# Mutating a minibinder against a DUF4222 protein

The starting design was a 94-residue helical minibinder that sat against strands and loops of its target, a DUF4222 domain-containing protein from Gammaproteobacteria.

Target sequence: MKTRKDVFIEGDILASRHPGEANQPFCIHRVRFSNGKYAIIRAATGRCFIPGEMIQRQGNEWFYNHVKIRLLGFEYLDEKESARQFIECF

Starting design: SLLRRFLRQGFKNPREFLRMVKKYVKNPRSSESIIISAYWFLVFYSSGDASLFKEVLELYKKYPGKFKLSEENIDYFEEMLEDIEREERERRRQ

Predicted complex (target, then binder):
Amino acid sequence: MKTRKDVFIEGDILASRHPGEANQPFCIHRVRFSNGKYAIIRAATGRCFIPGEMIQRQGNEWFYNHVKIRLLGFEYLDEKESARQFIECF
Amino acid sequence: SLLRRFLRQGFKNPREFLRMVKKYVKNPRSSESIIISAYWFLVFYSSGDASLFKEVLELYKKYPGKFKLSEENIDYFEEMLEDIEREERERRRQ
């Protein structure tokens, strides 16, 4: 079923925000992937990723609009938990 | 306010921030939300220093009930450490 390498997945950025504290160097993003998973994703960028745009994962490589990026972290969650954590997490 | 103090320290001194988180996580009554928030900042502040990042990763592994990182995140961070180590070797050669 699954091959010996990781499945490629692609997701929509549903929402993004800066954390509530000023001058914080990362954005928080809620993402829905094509395989039905949701995620909270943090990245250190000059500005937040744009809702409606795409993020991709191939193995442990991550891409924003097909450009390789480095994440500060990610967490896969179901729909309800991702919505709750997007609002509550720092 | 504790989170705000952690943020302020992280902006000033990453090793001191790590020390503060190490002390805090040992408290059996430590706040889960503060610990989860602190680990994103630890990753951010340590990404330029392989030795520091290794200490951060070891801390996460030592307290799995506190940091609640998935195996996927740990795998990702272990590969990131390799990248950071490679970047450091590159800088030393230049």

On binder helix 3, W40, F41, V43 and F44 covered a patch around target P25, F26 and L72. Helix 5 laid Y76 against target W62 and F74, flanked by salt bridges from E72 to target R57 and from E87 to target R70. Residues belong to the binder unless marked as the target's. All structures and effects were computed, not measured by experiment.

## Step 1: L7V+S37N+E55R

Swapping in L7V+S37N+E55R left predicted binding about where it started. N37 added a hydrogen bond to the backbone of target F90, while V7 and R55 made no lasting contact. The extra bond brought no net gain, and the mutations were dropped.

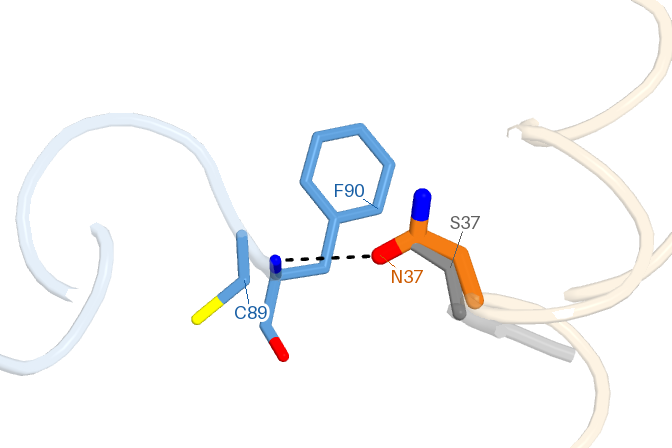
S37N beside target C89 and F90, with the old side chain gray, the new one orange and target residues blue. Each close-up shows one of several predicted models, with close polar atoms joined by dashes; some don't hold up in repeat predictions, and the text doesn't count them.

## Step 2: W40E+N73W+F77H

Predicted affinity went down with W40E+N73W+F77H. E40 gained a salt bridge to target R42, but W73 lost the hydrogen bond to the backbone of target F74, and H77 left target L72 for G73. The new charge pair apparently could not repay those losses.

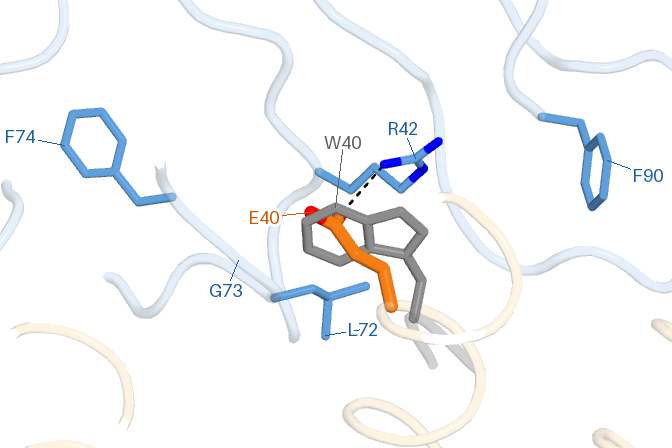
W40E among target R42, L72 and G73.

## Step 3: W40L+F41L+N73V

Upon W40L+F41L+N73V, the complex was predicted to form far less readily. The binder could not be placed reliably, so its new contacts were unknown. Shrinking both aromatics while removing the amide that bonded to target F74 may have taken away too much at once.

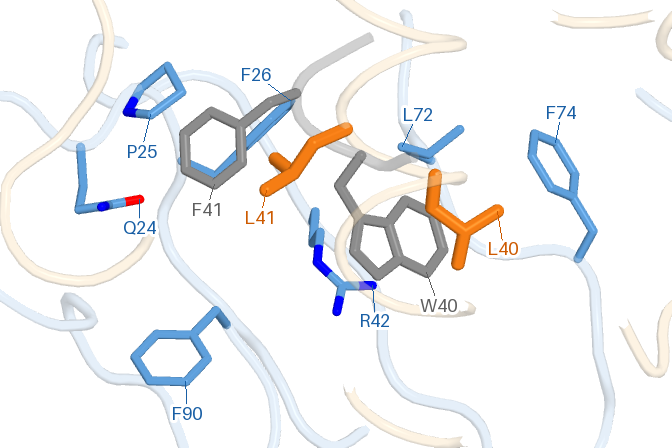
W40L+F41L near target P25, F26, R42 and L72.

## Step 4: V43Q+D83K+E87R

The binder bearing V43Q+D83K+E87R fell far below the running best in predicted binding. No dependable pose emerged. V43 had rested on target L72 and E87 had paired with target R70, so a polar group on the hydrophobic patch and positive charges near that arginine were both plausible costs.

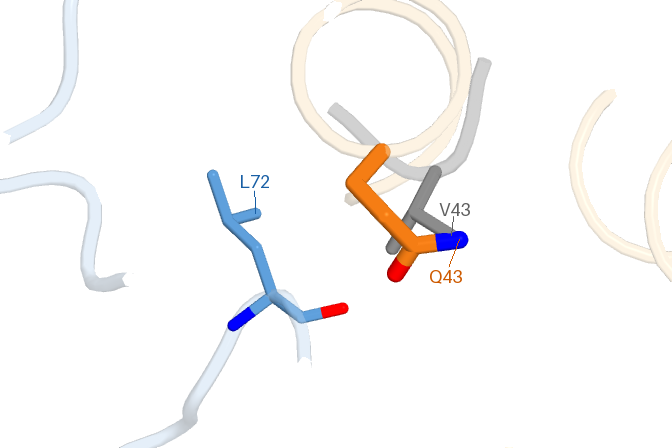
V43Q beside target L72, with the variant laid onto the earlier design's pose.

## Step 5: W40L+F44L+F77Y

Swapping in W40L+F44L+F77Y gave a stronger predicted binder, which became the running best. L40 kept target R42 and L72 and traded target G73 for F26, while L44 held target P25 and L72. Y77 hydrogen-bonded to the backbone of target L72, presumably through its added hydroxyl. Leucine thus seemed sufficient at position 40 in this company, unlike in step 3, though no single mutation could be credited.

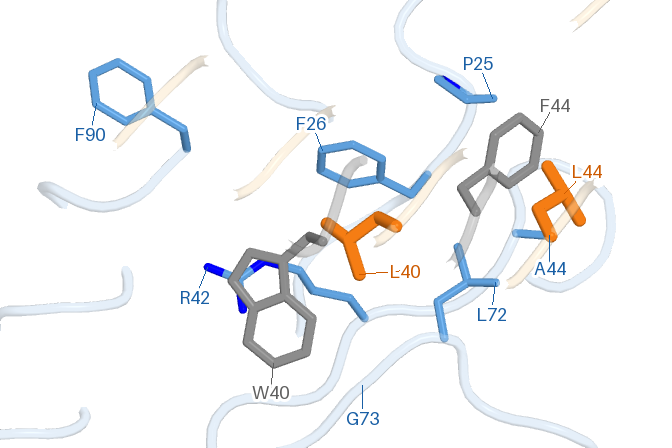
W40L+F44L against target P25, F26, R42 and L72.

## Step 6: L7D+E79D+D83N

Predicted affinity dropped sharply with L7D+E79D+D83N. The shorter D79 still bonded to target N60 but lost the salt bridge to target K5, and neutral N83 gave up the one to target K68. D7 only grazed target N23. The binder also shifted, perhaps because helix 5 had lost those tethers.

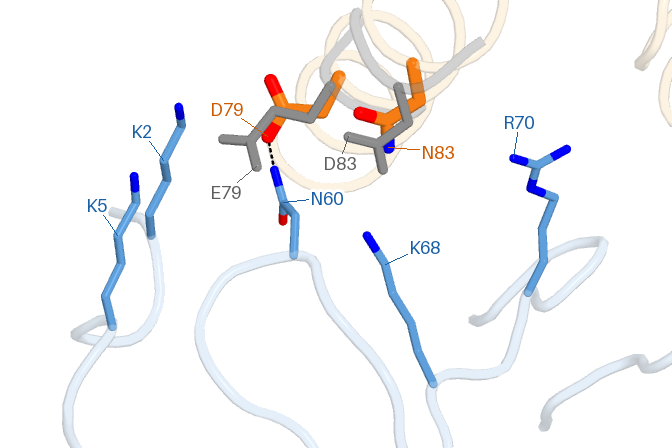
E79D+D83N near target K5, N60 and K68.

## Step 7: S37T+D83G+E87D

With S37T+D83G+E87D, the modelled complex formed less readily. G83 and the shorter D87 lost the salt bridges to target K68 and R70, respectively, while T37 merely brushed target Q24 and F90. Glycine may also have loosened helix 5.

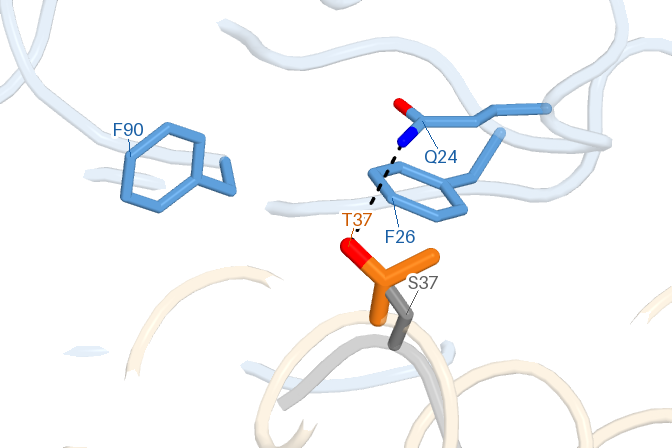
S37T near target Q24, F26 and F90.

## Step 8: V43W+E72Y+I84W

The binder bearing V43W+E72Y+I84W was predicted to underperform the running best by a wide margin. Its placement was uncertain. Y72 removed the charge that had paired with target R57, and the tryptophans may have crowded target L72 and R70.

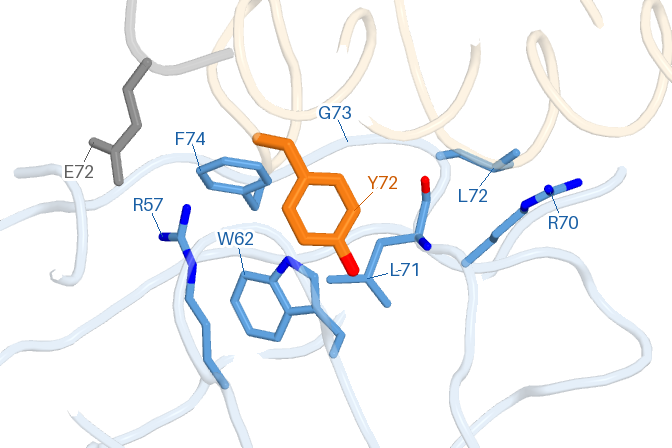
E72Y with target R57, W62 and F74, the variant laid onto the earlier design's pose.

## Step 9: L44K+E72Y+E79D

With L44K+E72Y+E79D swapped in, the binder ended up weaker in the prediction. Y72 still lay against target F74 and Y76 but lost the salt bridge to target R57 and the backbone bonds to target M1 and K2. D79 again missed target K5, and K44 kept target L72 but not P25. Packing apparently did not substitute for charge pairing.

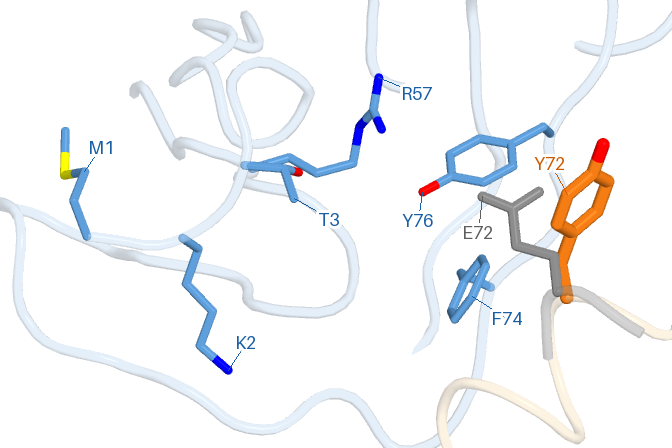
E72Y beside target R57, F74 and Y76.

## Step 10: S33Q+E72R+E87I

Computed affinity fell steeply for S33Q+E72R+E87I. There was no trustworthy pose to inspect. In the previous arrangement, R72 would have faced the like charge of target R57, and I87 could not have paired with target R70.

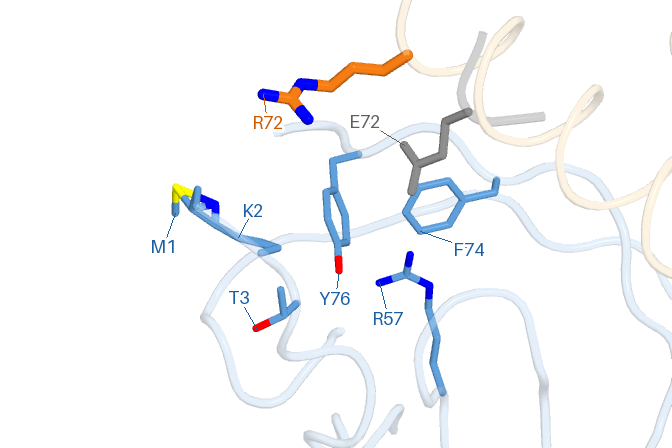
E72R near target K2, R57 and F74.

## Step 11: F41W+D75H+Y76H

Upon F41W+D75H+Y76H, the complex was expected to form much less readily. The binder found no settled position. Y76 had nestled against target N60, W62 and F74 and bonded to the backbone of target L71, a reach histidine probably could not match. Losing D75's salt bridge to target K2, or enlarging F41 against target P25, may also have hurt.

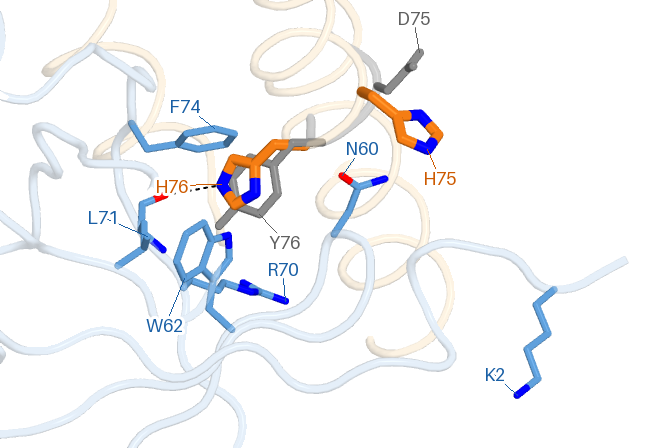
D75H+Y76H among target K2, N60, W62 and L71.

## Step 12: L3A+V43L+Y76H

The binder bearing L3A+V43L+Y76H trailed the running best badly in predicted binding. Again its pose was unresolved. The recurrence of Y76H cast suspicion on losing the tyrosine, although a larger residue against target L72 and the trimming of peripheral L3 could not be ruled out.

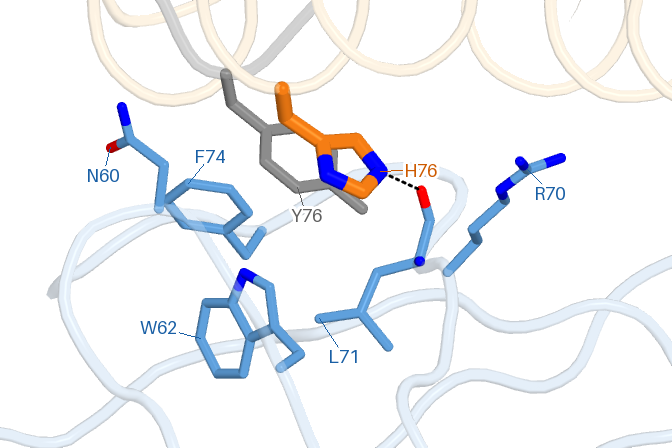
Y76H beside target N60, W62, L71 and F74.

## Step 13: R4E+S37A+D83T

Swapping in R4E+S37A+D83T produced a weaker predicted binder. A37 picked up contact with target F90, but E4 put a negative charge near target E21, and T83 lost the salt bridge to target K68. Poorer charge matching probably outweighed the added packing.

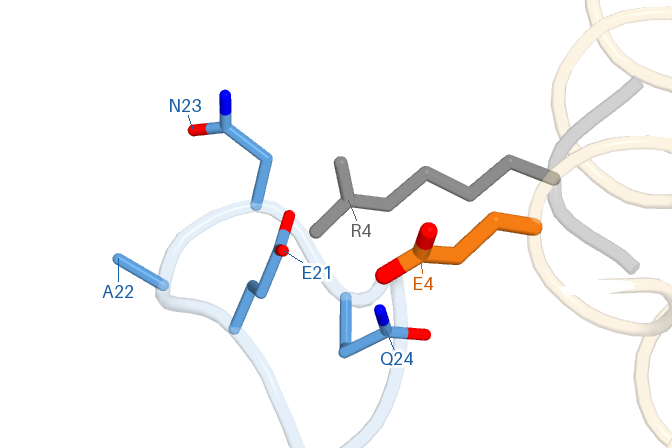
R4E near target E21 and N23.

## Step 14: S33R+S47Q+E79S

Predicted affinity went up with S33R+S47Q+E79S, making this the running best. R33 stayed on target F90 and added a salt bridge to target E21, while Q47, in a loop, hydrogen-bonded to target R70. S79 still touched target N60 but gave up the hydrogen bond to it and the salt bridge to target K5. The longer side chains at 33 and 47 may have more than covered that loss.

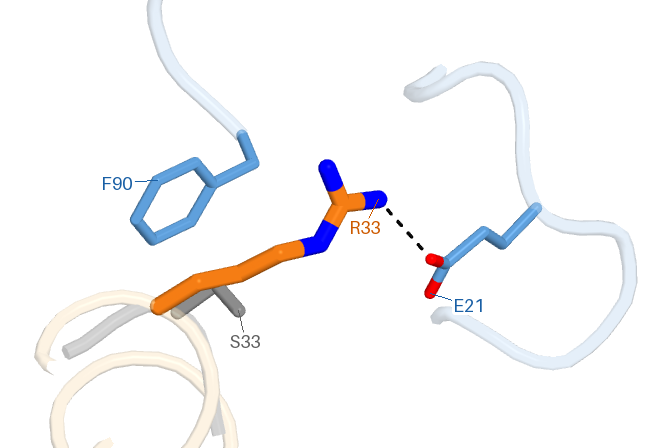
S33R beside target E21 and F90.

## Step 15: E72T+D83V+E87D

After E72T+D83V+E87D, the modelled complex formed far less readily. T72 kept target F74 but lost target R57 and Y76, and V83 could not pair with target K68. D87 held the salt bridge to target R70 this time, although M80 slipped off that residue. The pattern again suggested that helix 5 needed its acids.

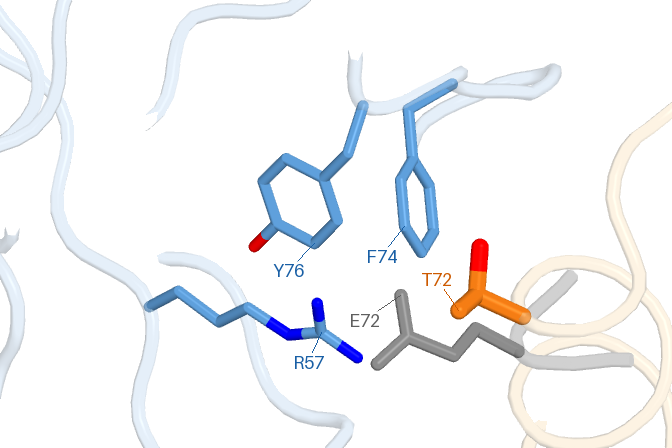
E72T beside target R57, F74 and Y76.

## Step 16: R4E+V43T+E71M

The binder bearing R4E+V43T+E71M was predicted to perform like the running best and was not kept. T43, branched and sized like valine, still rested on target L72, while E4 and M71 made no persistent contact. Unlike in step 13, E4 showed no close approach to target E21.

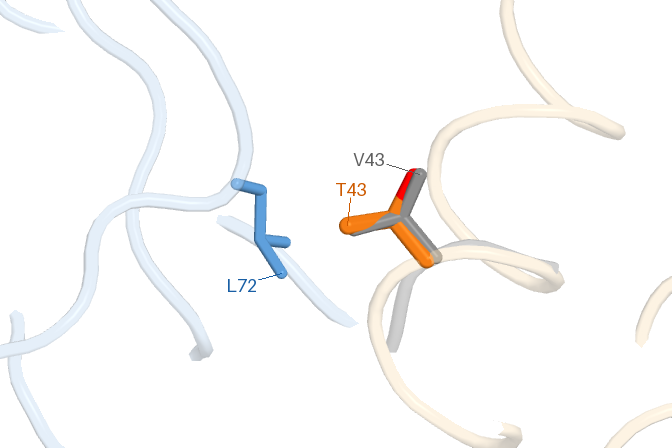
V43T against target L72.

## Step 17: R33K+S37N+L44K

Swapping in R33K+S37N+L44K strengthened predicted binding, and the mutations were kept. K33 retained target F90 but lost the salt bridge to target E21, which binder R4 took up. N37 hydrogen-bonded to target Q24 and leaned on target F26. K44 lay along target P25, A44 and L72 and bonded to target T45 and the P25 backbone, suiting lysine's greasy stem and polar tip. S37N and L44K had made different contacts in steps 1 and 9, with no gain, so their value probably depended on the surrounding sequence.

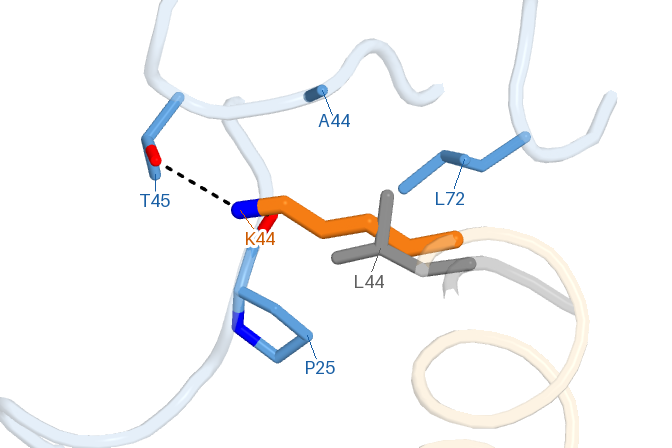
L44K among target P25, A44, T45 and L72.

## The design with S33K+S37N+W40L+F44K+S47Q+F77Y+E79S

The step 17 design, built on steps 5 and 14, was the best overall. It was predicted to bind far better than the start, with a confidently modelled interface.

Final sequence: SLLRRFLRQGFKNPREFLRMVKKYVKNPRSSEKIIINAYLFLVKYSQGDASLFKEVLELYKKYPGKFKLSEENIDYYESMLEDIEREERERRRQ

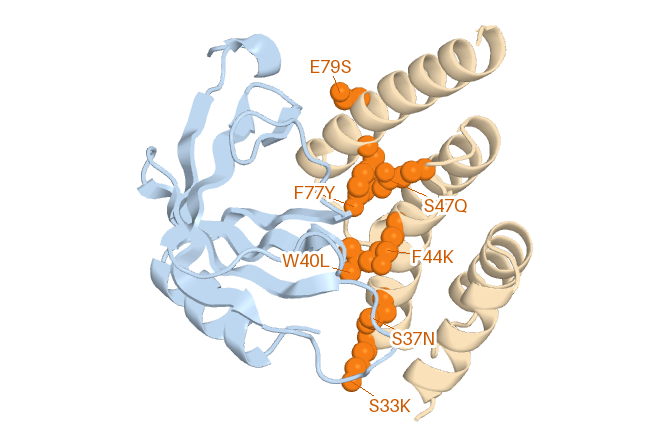
The whole final complex, with the target pale blue, the binder pale orange and side chains that differ from the start as orange spheres.

## What the target wants

The predictions favored hydrophobic cover over target P25, F26 and L72, supplied by L40, F41 and a small branched residue at 43. Around it they favored hydrogen-bonding side chains at 37, 44 and 47, with K33 and I36 against target F90. On helix 5, N73, Y76 and Y77 bonded to the backbone of target F74, L71 and L72, respectively, and acids at 72, 83 and 87 met target R57, K68 and R70.

The predictions disfavored sets that neutralized or reversed those acids, replaced N73, put histidine at 76 or enlarged residue 43. Because every step combined mutations, these preferences for individual positions remain inferences.